Editing a nanobody against an Arabidopsis pectinesterase inhibitor domain

The target is a pectinesterase inhibitor domain-containing protein from Arabidopsis, possibly one domain of the full protein.

Target sequence: MQGLVNMVYQQTERLGYNNLEMFKGLDRTENYSKLKKYYRSCVKEYELSNKAIEEAKGFASSKAYRSASEAASRAFGSVFVCEAYLEGSKTPGYVTTRNWWFERMCDIDKIFTDLLISTKF

Starting nanobody sequence: ELQLVESGGGLVQAGGSLTVSCAASGRTFSDLNMGWSRQAPGKERELVAVITVDGYTNYADTVKGRFTISRDNAKNTLYLQMNSLKPEDTAMYYCAAKYLGGFSPFYWGQGTQVTVSG

In silico complex, binder last:
Amino acid sequence: MQGLVNMVYQQTERLGYNNLEMFKGLDRTENYSKLKKYYRSCVKEYELSNKAIEEAKGFASSKAYRSASEAASRAFGSVFVCEAYLEGSKTPGYVTTRNWWFERMCDIDKIFTDLLISTKF
Amino acid sequence: ELQLVESGGGLVQAGGSLTVSCAASGRTFSDLNMGWSRQAPGKERELVAVITVDGYTNYADTVKGRFTISRDNAKNTLYLQMNSLKPEDTAMYYCAAKYLGGFSPFYWGQGTQVTVSG
């Protein structure tokens, strides 16, 4: 059980870093000033999200499951802010898909972590 | 089915204040990340403010210090308090929400019109 929780947090962390690099690249190459600002905002939100996942992983490793669950929720919230800036903009289709996968992974992390809280084991 | 209904829009003079509300139904309100966007005639829709399930907020630069987003989970209602209103704030204001869990689109209300004169 603990090993599975650690693995799902590791996968989320890898996807988060990949998505951060995607937004840095989009920021560097985007010429439309409004969309460029939104990509820059997404860079900041993924930095916050990735930090939250790193914290959650550390909490889960020390069996502080309530703290881990709260940190996973913060990671999801940061990516939601990125999506909110991008909503209505013409972005490459993979941007939405990759944001949605990261959110799914945050939810999986939270679900597995919450099971350990609820069982009080 | 999630339903979002905005209210409280109207005509207000520059420098005035107005609160718009969004009532949510059909899903557990405390599980929604929510926000406000606005669209003026001839312009792209833009983010105004967001609030997460954890209570973290983010504001567009154009409204920072003047607008406050809040939520009341007991009333299933999202609020936007708008102070020091300017004619540039004239727009249709839309409530937005997204489920936790990923692979969820944004859900939108029908909007409420805010018109700032003078």

The site is almost entirely helical. It combines the target's aromatic Phe76, Phe80, Tyr85 and Trp100 with its small Gly77 and Ala84 and charged residues such as Glu83, Glu87, Arg104 and Asp107. Numbering runs sequentially along each chain and follows no antibody scheme. Every structure and outcome here is a computed prediction, with no measurement of binding behind it. All edits are to the binder, and each mutant is made from, and compared with, the running best.

What does Asn33Pro + Tyr99Trp do to the starting design? Asn33 in CDR1 rests against the target's Phe80, while Tyr99 in CDR3 only grazes target Phe76.

Prediction: The mutant ranks far worse. Pro33 touches both phenylalanines, but Trp99 finds no lasting partner, and CDR3 loses contacts with target Trp101 and Arg104. Either the rigid proline or the larger ring may disturb the loops.

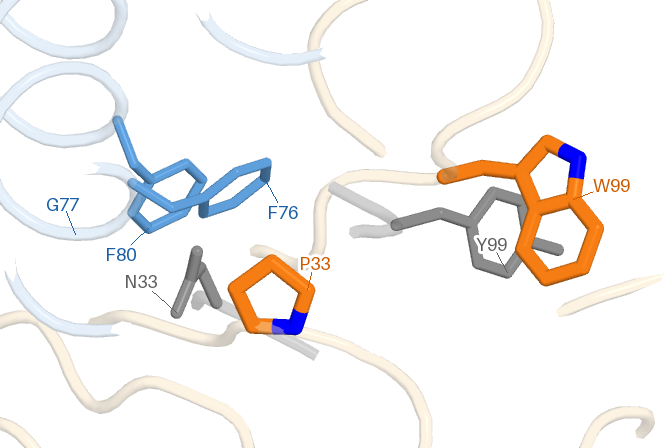
Asn33Pro + Tyr99Trp near target Phe76, Gly77 and Phe80, with old side chains gray, new ones orange and target residues blue. Dashes in these pictures mark polar contacts in a single prediction; the text follows the consensus of the predictions, so the two can differ.

How does Asp54Tyr fare? This CDR2 aspartate lies against target Ser73, hydrogen bonding to it and to the backbone of target Arg74.

Prediction: The edit is expected to help and is carried forward. Tyr54 meets target Phe76 and Lys110 and hydrogen bonds to Asp107. Elsewhere, binder Gly102 and Trp108 gain hydrogen bonds to target Trp100 and Glu87, respectively. Tyrosine probably suits this mixed patch because its ring covers nonpolar surface while its hydroxyl reaches a carboxylate.

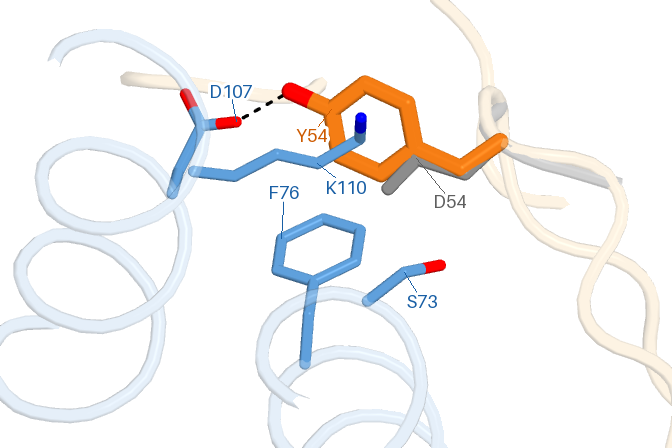
Asp54Tyr with target Ser73, Phe76, Asp107 and Lys110, the old binder overlaid on the new pose.

What follows from Tyr56Phe + Asn58Ser + Phe103Tyr? In CDR2, Tyr56 covers target Arg74 and Gly77, and Asn58 touches target Val81. Phe103 in CDR3 leans on target Trp100.

Prediction: Superior by the score, this mutant becomes the running best. Phe56 and Tyr103 keep the same partners, while Ser58 only brushes target Val81. These contacts do not explain the gain, and no single edit can take the credit.

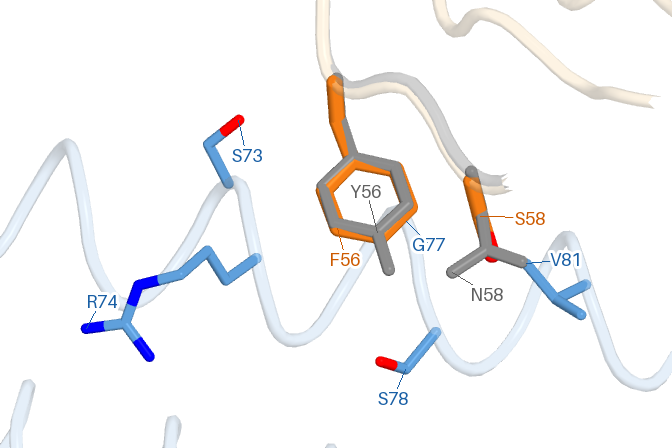
Tyr56Phe + Asn58Ser beside target Arg74, Gly77 and Val81.

What is the effect of Phe56Met, which replaces the ring lying over target Arg74 and Gly77 with a flexible chain?

Prediction: It ranks worse, so Phe56 stays. Met56 reaches target Gly77 but no longer Arg74. A flat ring probably covers the shallow surface at a helical glycine more fully.

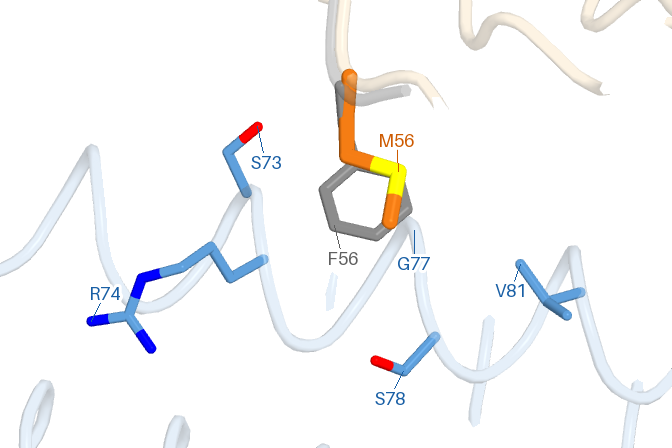
Phe56Met with target Ser73, Arg74 and Gly77.

How does Met34Ile + Phe56Asn + Lys98Trp compare? Met34 in CDR1 skims target Phe80, and Phe56 covers target Arg74 and Gly77. Lys98 in CDR3 lies along target Phe80 and forms a salt bridge with Glu83.

Prediction: The predicted effect is strongly negative. Ile34 has no stable contact, and Asn56 moves to target Ser73. Trp98 touches target Phe80 and Ala84, but the salt bridge is gone, and binder Phe106 loses target Phe80, Glu83 and Ala84. The bulky tryptophan may be crowding out its neighbor.

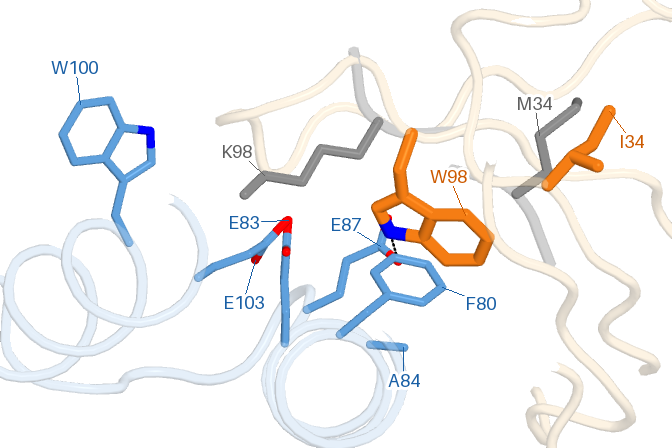
Lys98Trp + Met34Ile near target Phe80, Glu83 and Ala84.

What happens with Thr52Glu + Leu100Ile? Thr52 in CDR2 and Leu100 in CDR3 both contact target Phe76, and the leucine's backbone hydrogen bonds to target Arg104.

Prediction: The pair is predicted to destabilize the complex greatly. Glu52 still meets target Phe76, while Ile100 keeps only a faint contact with target Arg104. Binder Tyr54 no longer presses on target Asp107, and binder Trp108 leaves target Glu87. Added negative charge near an acidic patch could be responsible, as could isoleucine's branching close to the backbone.

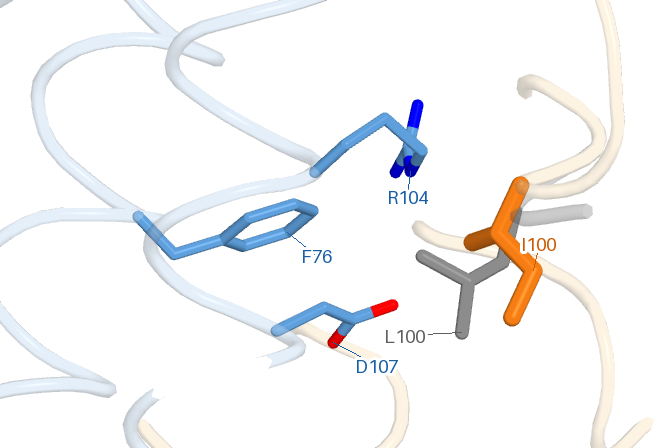
Leu100Ile with target Phe76, Arg104 and Asp107.

Where does Val50Leu + Thr52Lys + Phe56Tyr rank? These CDR2 residues touch the target at Phe80, at Phe76, and at Arg74 and Gly77, respectively.

Prediction: It ranks far worse, and the binder cannot be placed reliably, leaving no contacts to interpret. Since earlier designs accommodate Tyr56, suspicion falls more on the larger side chains at binder positions 50 and 52.

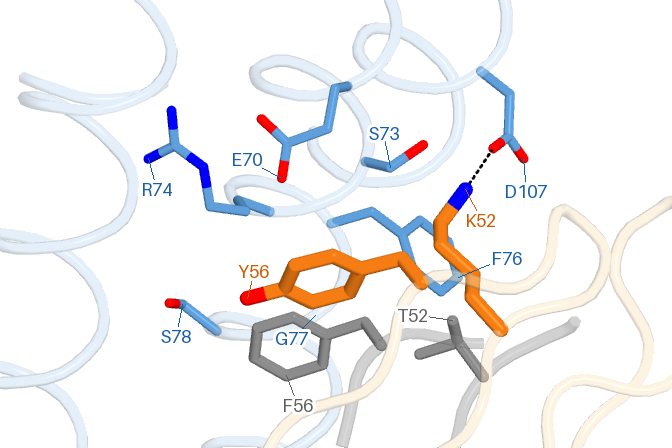
Phe56Tyr + Thr52Lys with target Arg74, Phe76, Gly77 and Asp107.

What about Asn33Leu + Phe106Met? In the running best, Asn33 touches target Phe76 and Phe80 and hydrogen bonds to Glu103. Phe106 in CDR3 sits among target Phe80, Glu83, Ala84 and Glu87.

Prediction: These edits are expected to hurt badly, and again no dependable pose emerges. Losing either a polar amide or a well-seated ring might account for it.

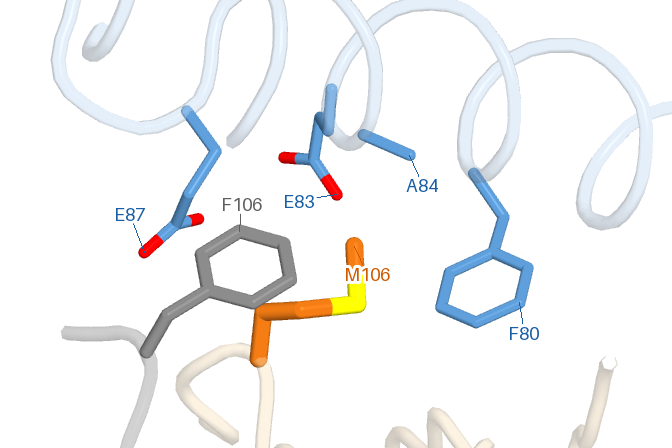
Phe106Met among target Phe80, Glu83, Ala84 and Glu87.

How does Tyr54His + Phe56Leu + Tyr103Phe perform? Tyr54 engages target Phe76, Asp107 and Lys110, Phe56 covers target Arg74 and Gly77, and Tyr103 rests on target Trp100.

Prediction: The mutant is far inferior by the score, and the binder shifts. His54 turns to target Ser73 and Arg74, Leu56 has no persistent partner, and Phe103 meets target Arg104. Binder Asn33 and Thr52 both lose target Phe76, suggesting that the larger CDR2 rings help hold the pose.

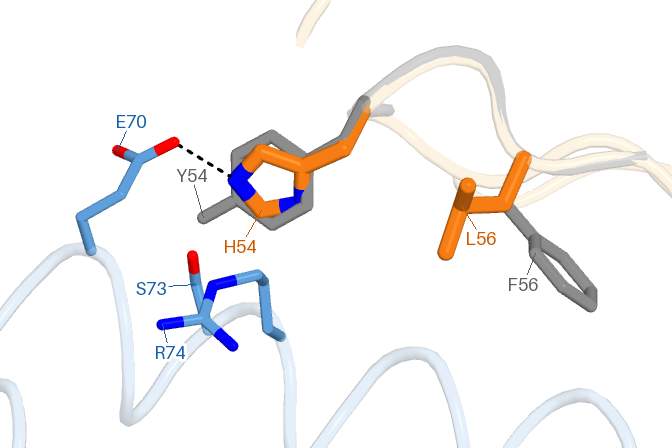
Tyr54His + Phe56Leu near target Glu70, Ser73 and Arg74, the old binder overlaid on the new pose.

What does Gly102Tyr do? This CDR3 glycine hydrogen bonds through its backbone to target Trp100.

Prediction: The predicted effect is about neutral, and the edit is not kept. Tyr102 makes the same backbone bond, and its ring apparently adds nothing useful.

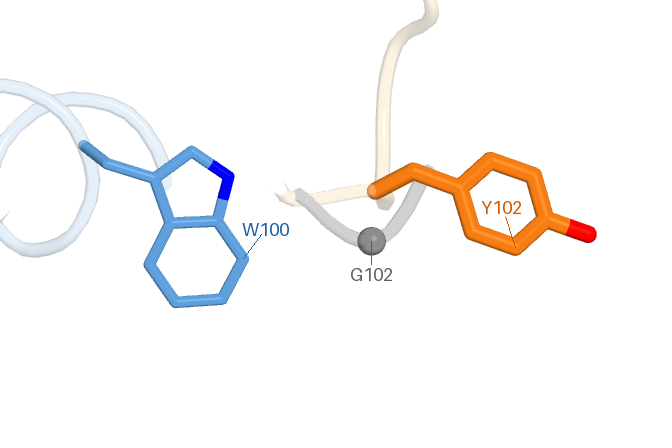
Gly102Tyr beside target Trp100.

What comes of Tyr54Phe? It removes only the hydroxyl from a residue that contacts target Phe76, Asp107 and Lys110 and hydrogen bonds to that aspartate.

Prediction: The edit is predicted to destabilize the complex. Phe54 retains target Phe76 and Lys110 and picks up Ser73, but loses Asp107. This clean comparison suggests that the hydroxyl's hydrogen bond contributes beyond what the ring supplies.

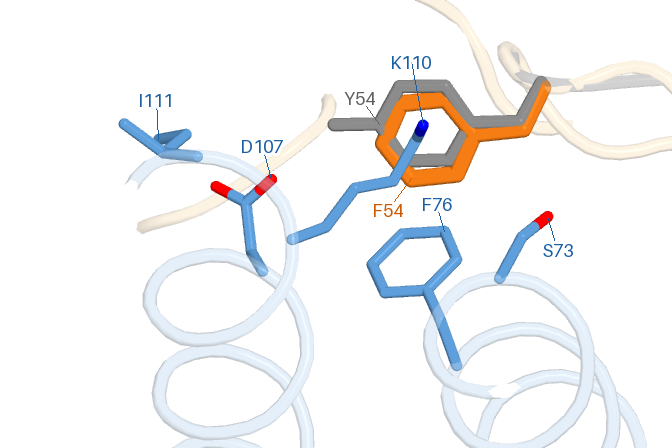
Tyr54Phe with target Ser73, Phe76, Asp107 and Lys110.

How does Asn33Val fare? The asparagine lies against target Phe76 and Phe80 and hydrogen bonds to target Glu103.

Prediction: It ranks far worse. Val33 touches both rings but cannot make that bond. Binder Thr52 and Tyr54 lose target Phe76, and the framework's Glu44 loses its salt bridge to target Lys34. New framework hydrogen bonds to target Ala84 and Tyr85 do not compensate. The small polar amide may help seat the binder, which would also fit the mutants carrying proline or leucine here.

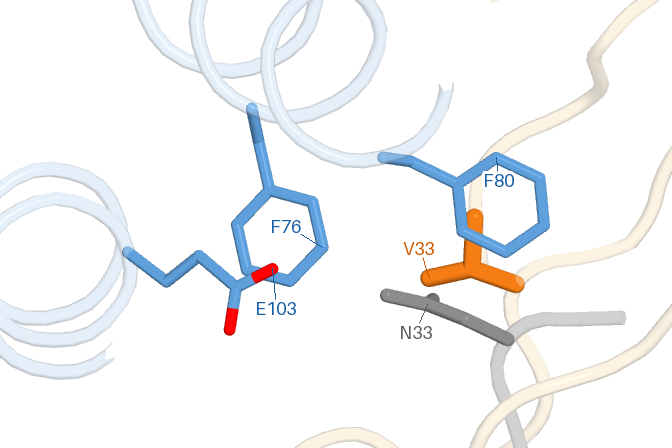
Asn33Val with target Phe76, Phe80 and Glu103.

What results from Ser58Tyr, at a CDR2 position that only just reaches target Val81?

Prediction: The ranking is essentially unchanged, and Ser58 stays. Tyr58 lies against target Val81 and Tyr85 and hydrogen bonds to the latter. The contacts do not explain why this brings no gain.

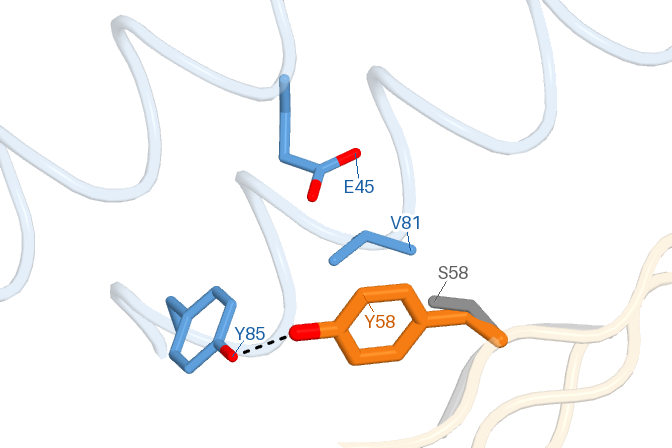
Ser58Tyr near target Glu45, Val81 and Tyr85.

What does Asn33Val + Leu100Ile do? Both original residues touch target Phe76, with Asn33 hydrogen bonding to target Glu103 and the Leu100 backbone to target Arg104.

Prediction: A large negative effect is predicted. Val33 and Ile100 keep the aromatic contacts, but those hydrogen bonds vanish, and binder Thr52 and Tyr54 again leave target Phe76. Asn33Val alone is already very costly, so the share due to Leu100Ile is unclear.

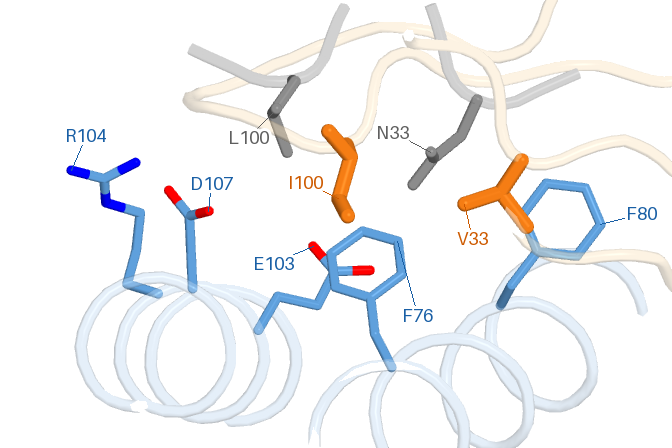
Asn33Val + Leu100Ile with target Phe76, Phe80, Glu103 and Arg104.

How does Leu100Arg + Ser104Gly compare? Leu100 contacts target Phe76 and, through its backbone, target Arg104. The binder's Ser104, also in CDR3, has no regular contact with the target.

Prediction: The predicted effect is positive, and both edits join the running best. Arg100 trades leucine's contacts for a salt bridge with target Asp107. Binder Gly101 gains a backbone hydrogen bond to target Trp100, and binder Tyr103 a hydrogen bond to target Thr97, although binder Lys98 leaves target Phe80. The charge pairing is a plausible cause, but Gly104, itself without a steady partner, may also let the loop settle differently.

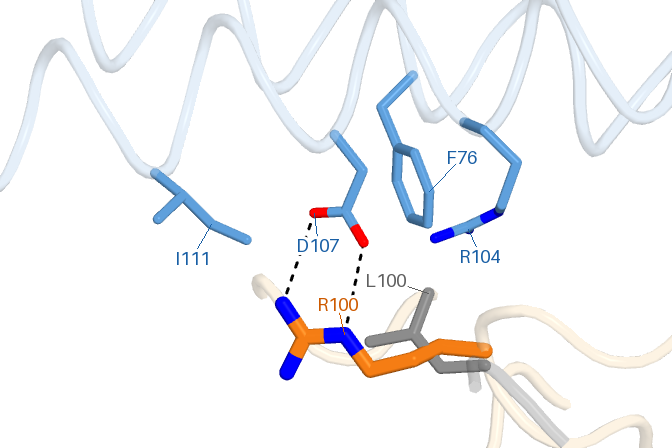
Leu100Arg with target Phe76, Arg104, Asp107 and Ile111.

What is the effect of Met34Leu + Gly102Tyr? Met34 lightly touches target Phe80, and the Gly102 backbone hydrogen bonds to target Trp100.

Prediction: The mutant ranks about level with the running best and is not adopted. Leu34 remains a marginal contact, while Tyr102 loses the hydrogen bond and merely grazes target Trp100. Both positions seem to tolerate these replacements.

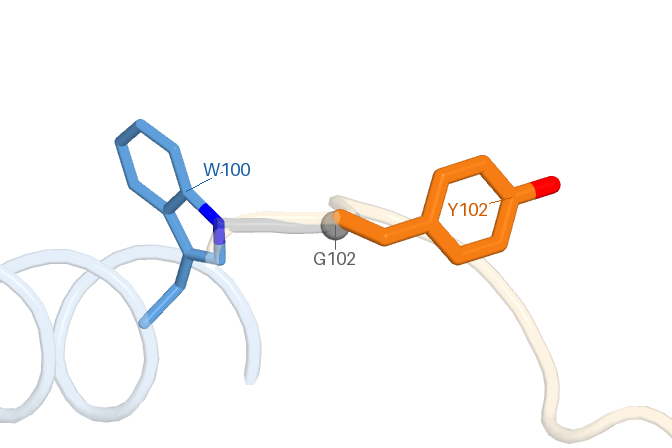
Gly102Tyr next to target Trp100.

The overall best design carries Asp54Tyr + Tyr56Phe + Asn58Ser + Leu100Arg + Phe103Tyr + Ser104Gly. It ranks far better than the start, and its interface is predicted with confidence.

Final sequence: ELQLVESGGGLVQAGGSLTVSCAASGRTFSDLNMGWSRQAPGKERELVAVITVYGFTSYADTVKGRFTISRDNAKNTLYLQMNSLKPEDTAMYYCAAKYRGGYGPFYWGQGTQVTVSG

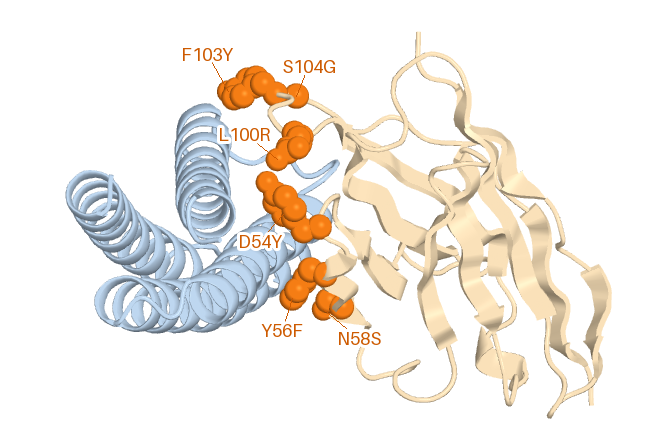
The final complex, with the target pale blue, the binder pale orange and side chains that differ from the start as orange spheres.

The predictions favor a binder that surrounds the target's Phe76 and Phe80 with compact residues: Asn33, Val50 and Thr52. Asparagine at 33 has the most direct support, although its hydrogen bond to target Glu103 is absent from the final model. CDR2 does best with Tyr54, whose hydroxyl reaches target Asp107, and an aromatic ring at 56 over target Arg74 and Gly77.

In CDR3, the favored design pairs Lys98 and Arg100 with the target's acidic Glu83 and Asp107, sets Tyr103 against target Thr97 and Trp100, and seats Phe106 by target Phe80 and Ala84. These preferences are less certain because they come from combined edits. Extra bulk at binder positions 58 and 102 brings no predicted benefit.

The predictions argue against nonpolar replacements for the binder's Asn33, removing the hydroxyl at 54, or giving up the ring at 56. More tentatively, they disfavor long charged side chains at 52 and a bulky aromatic in place of Lys98.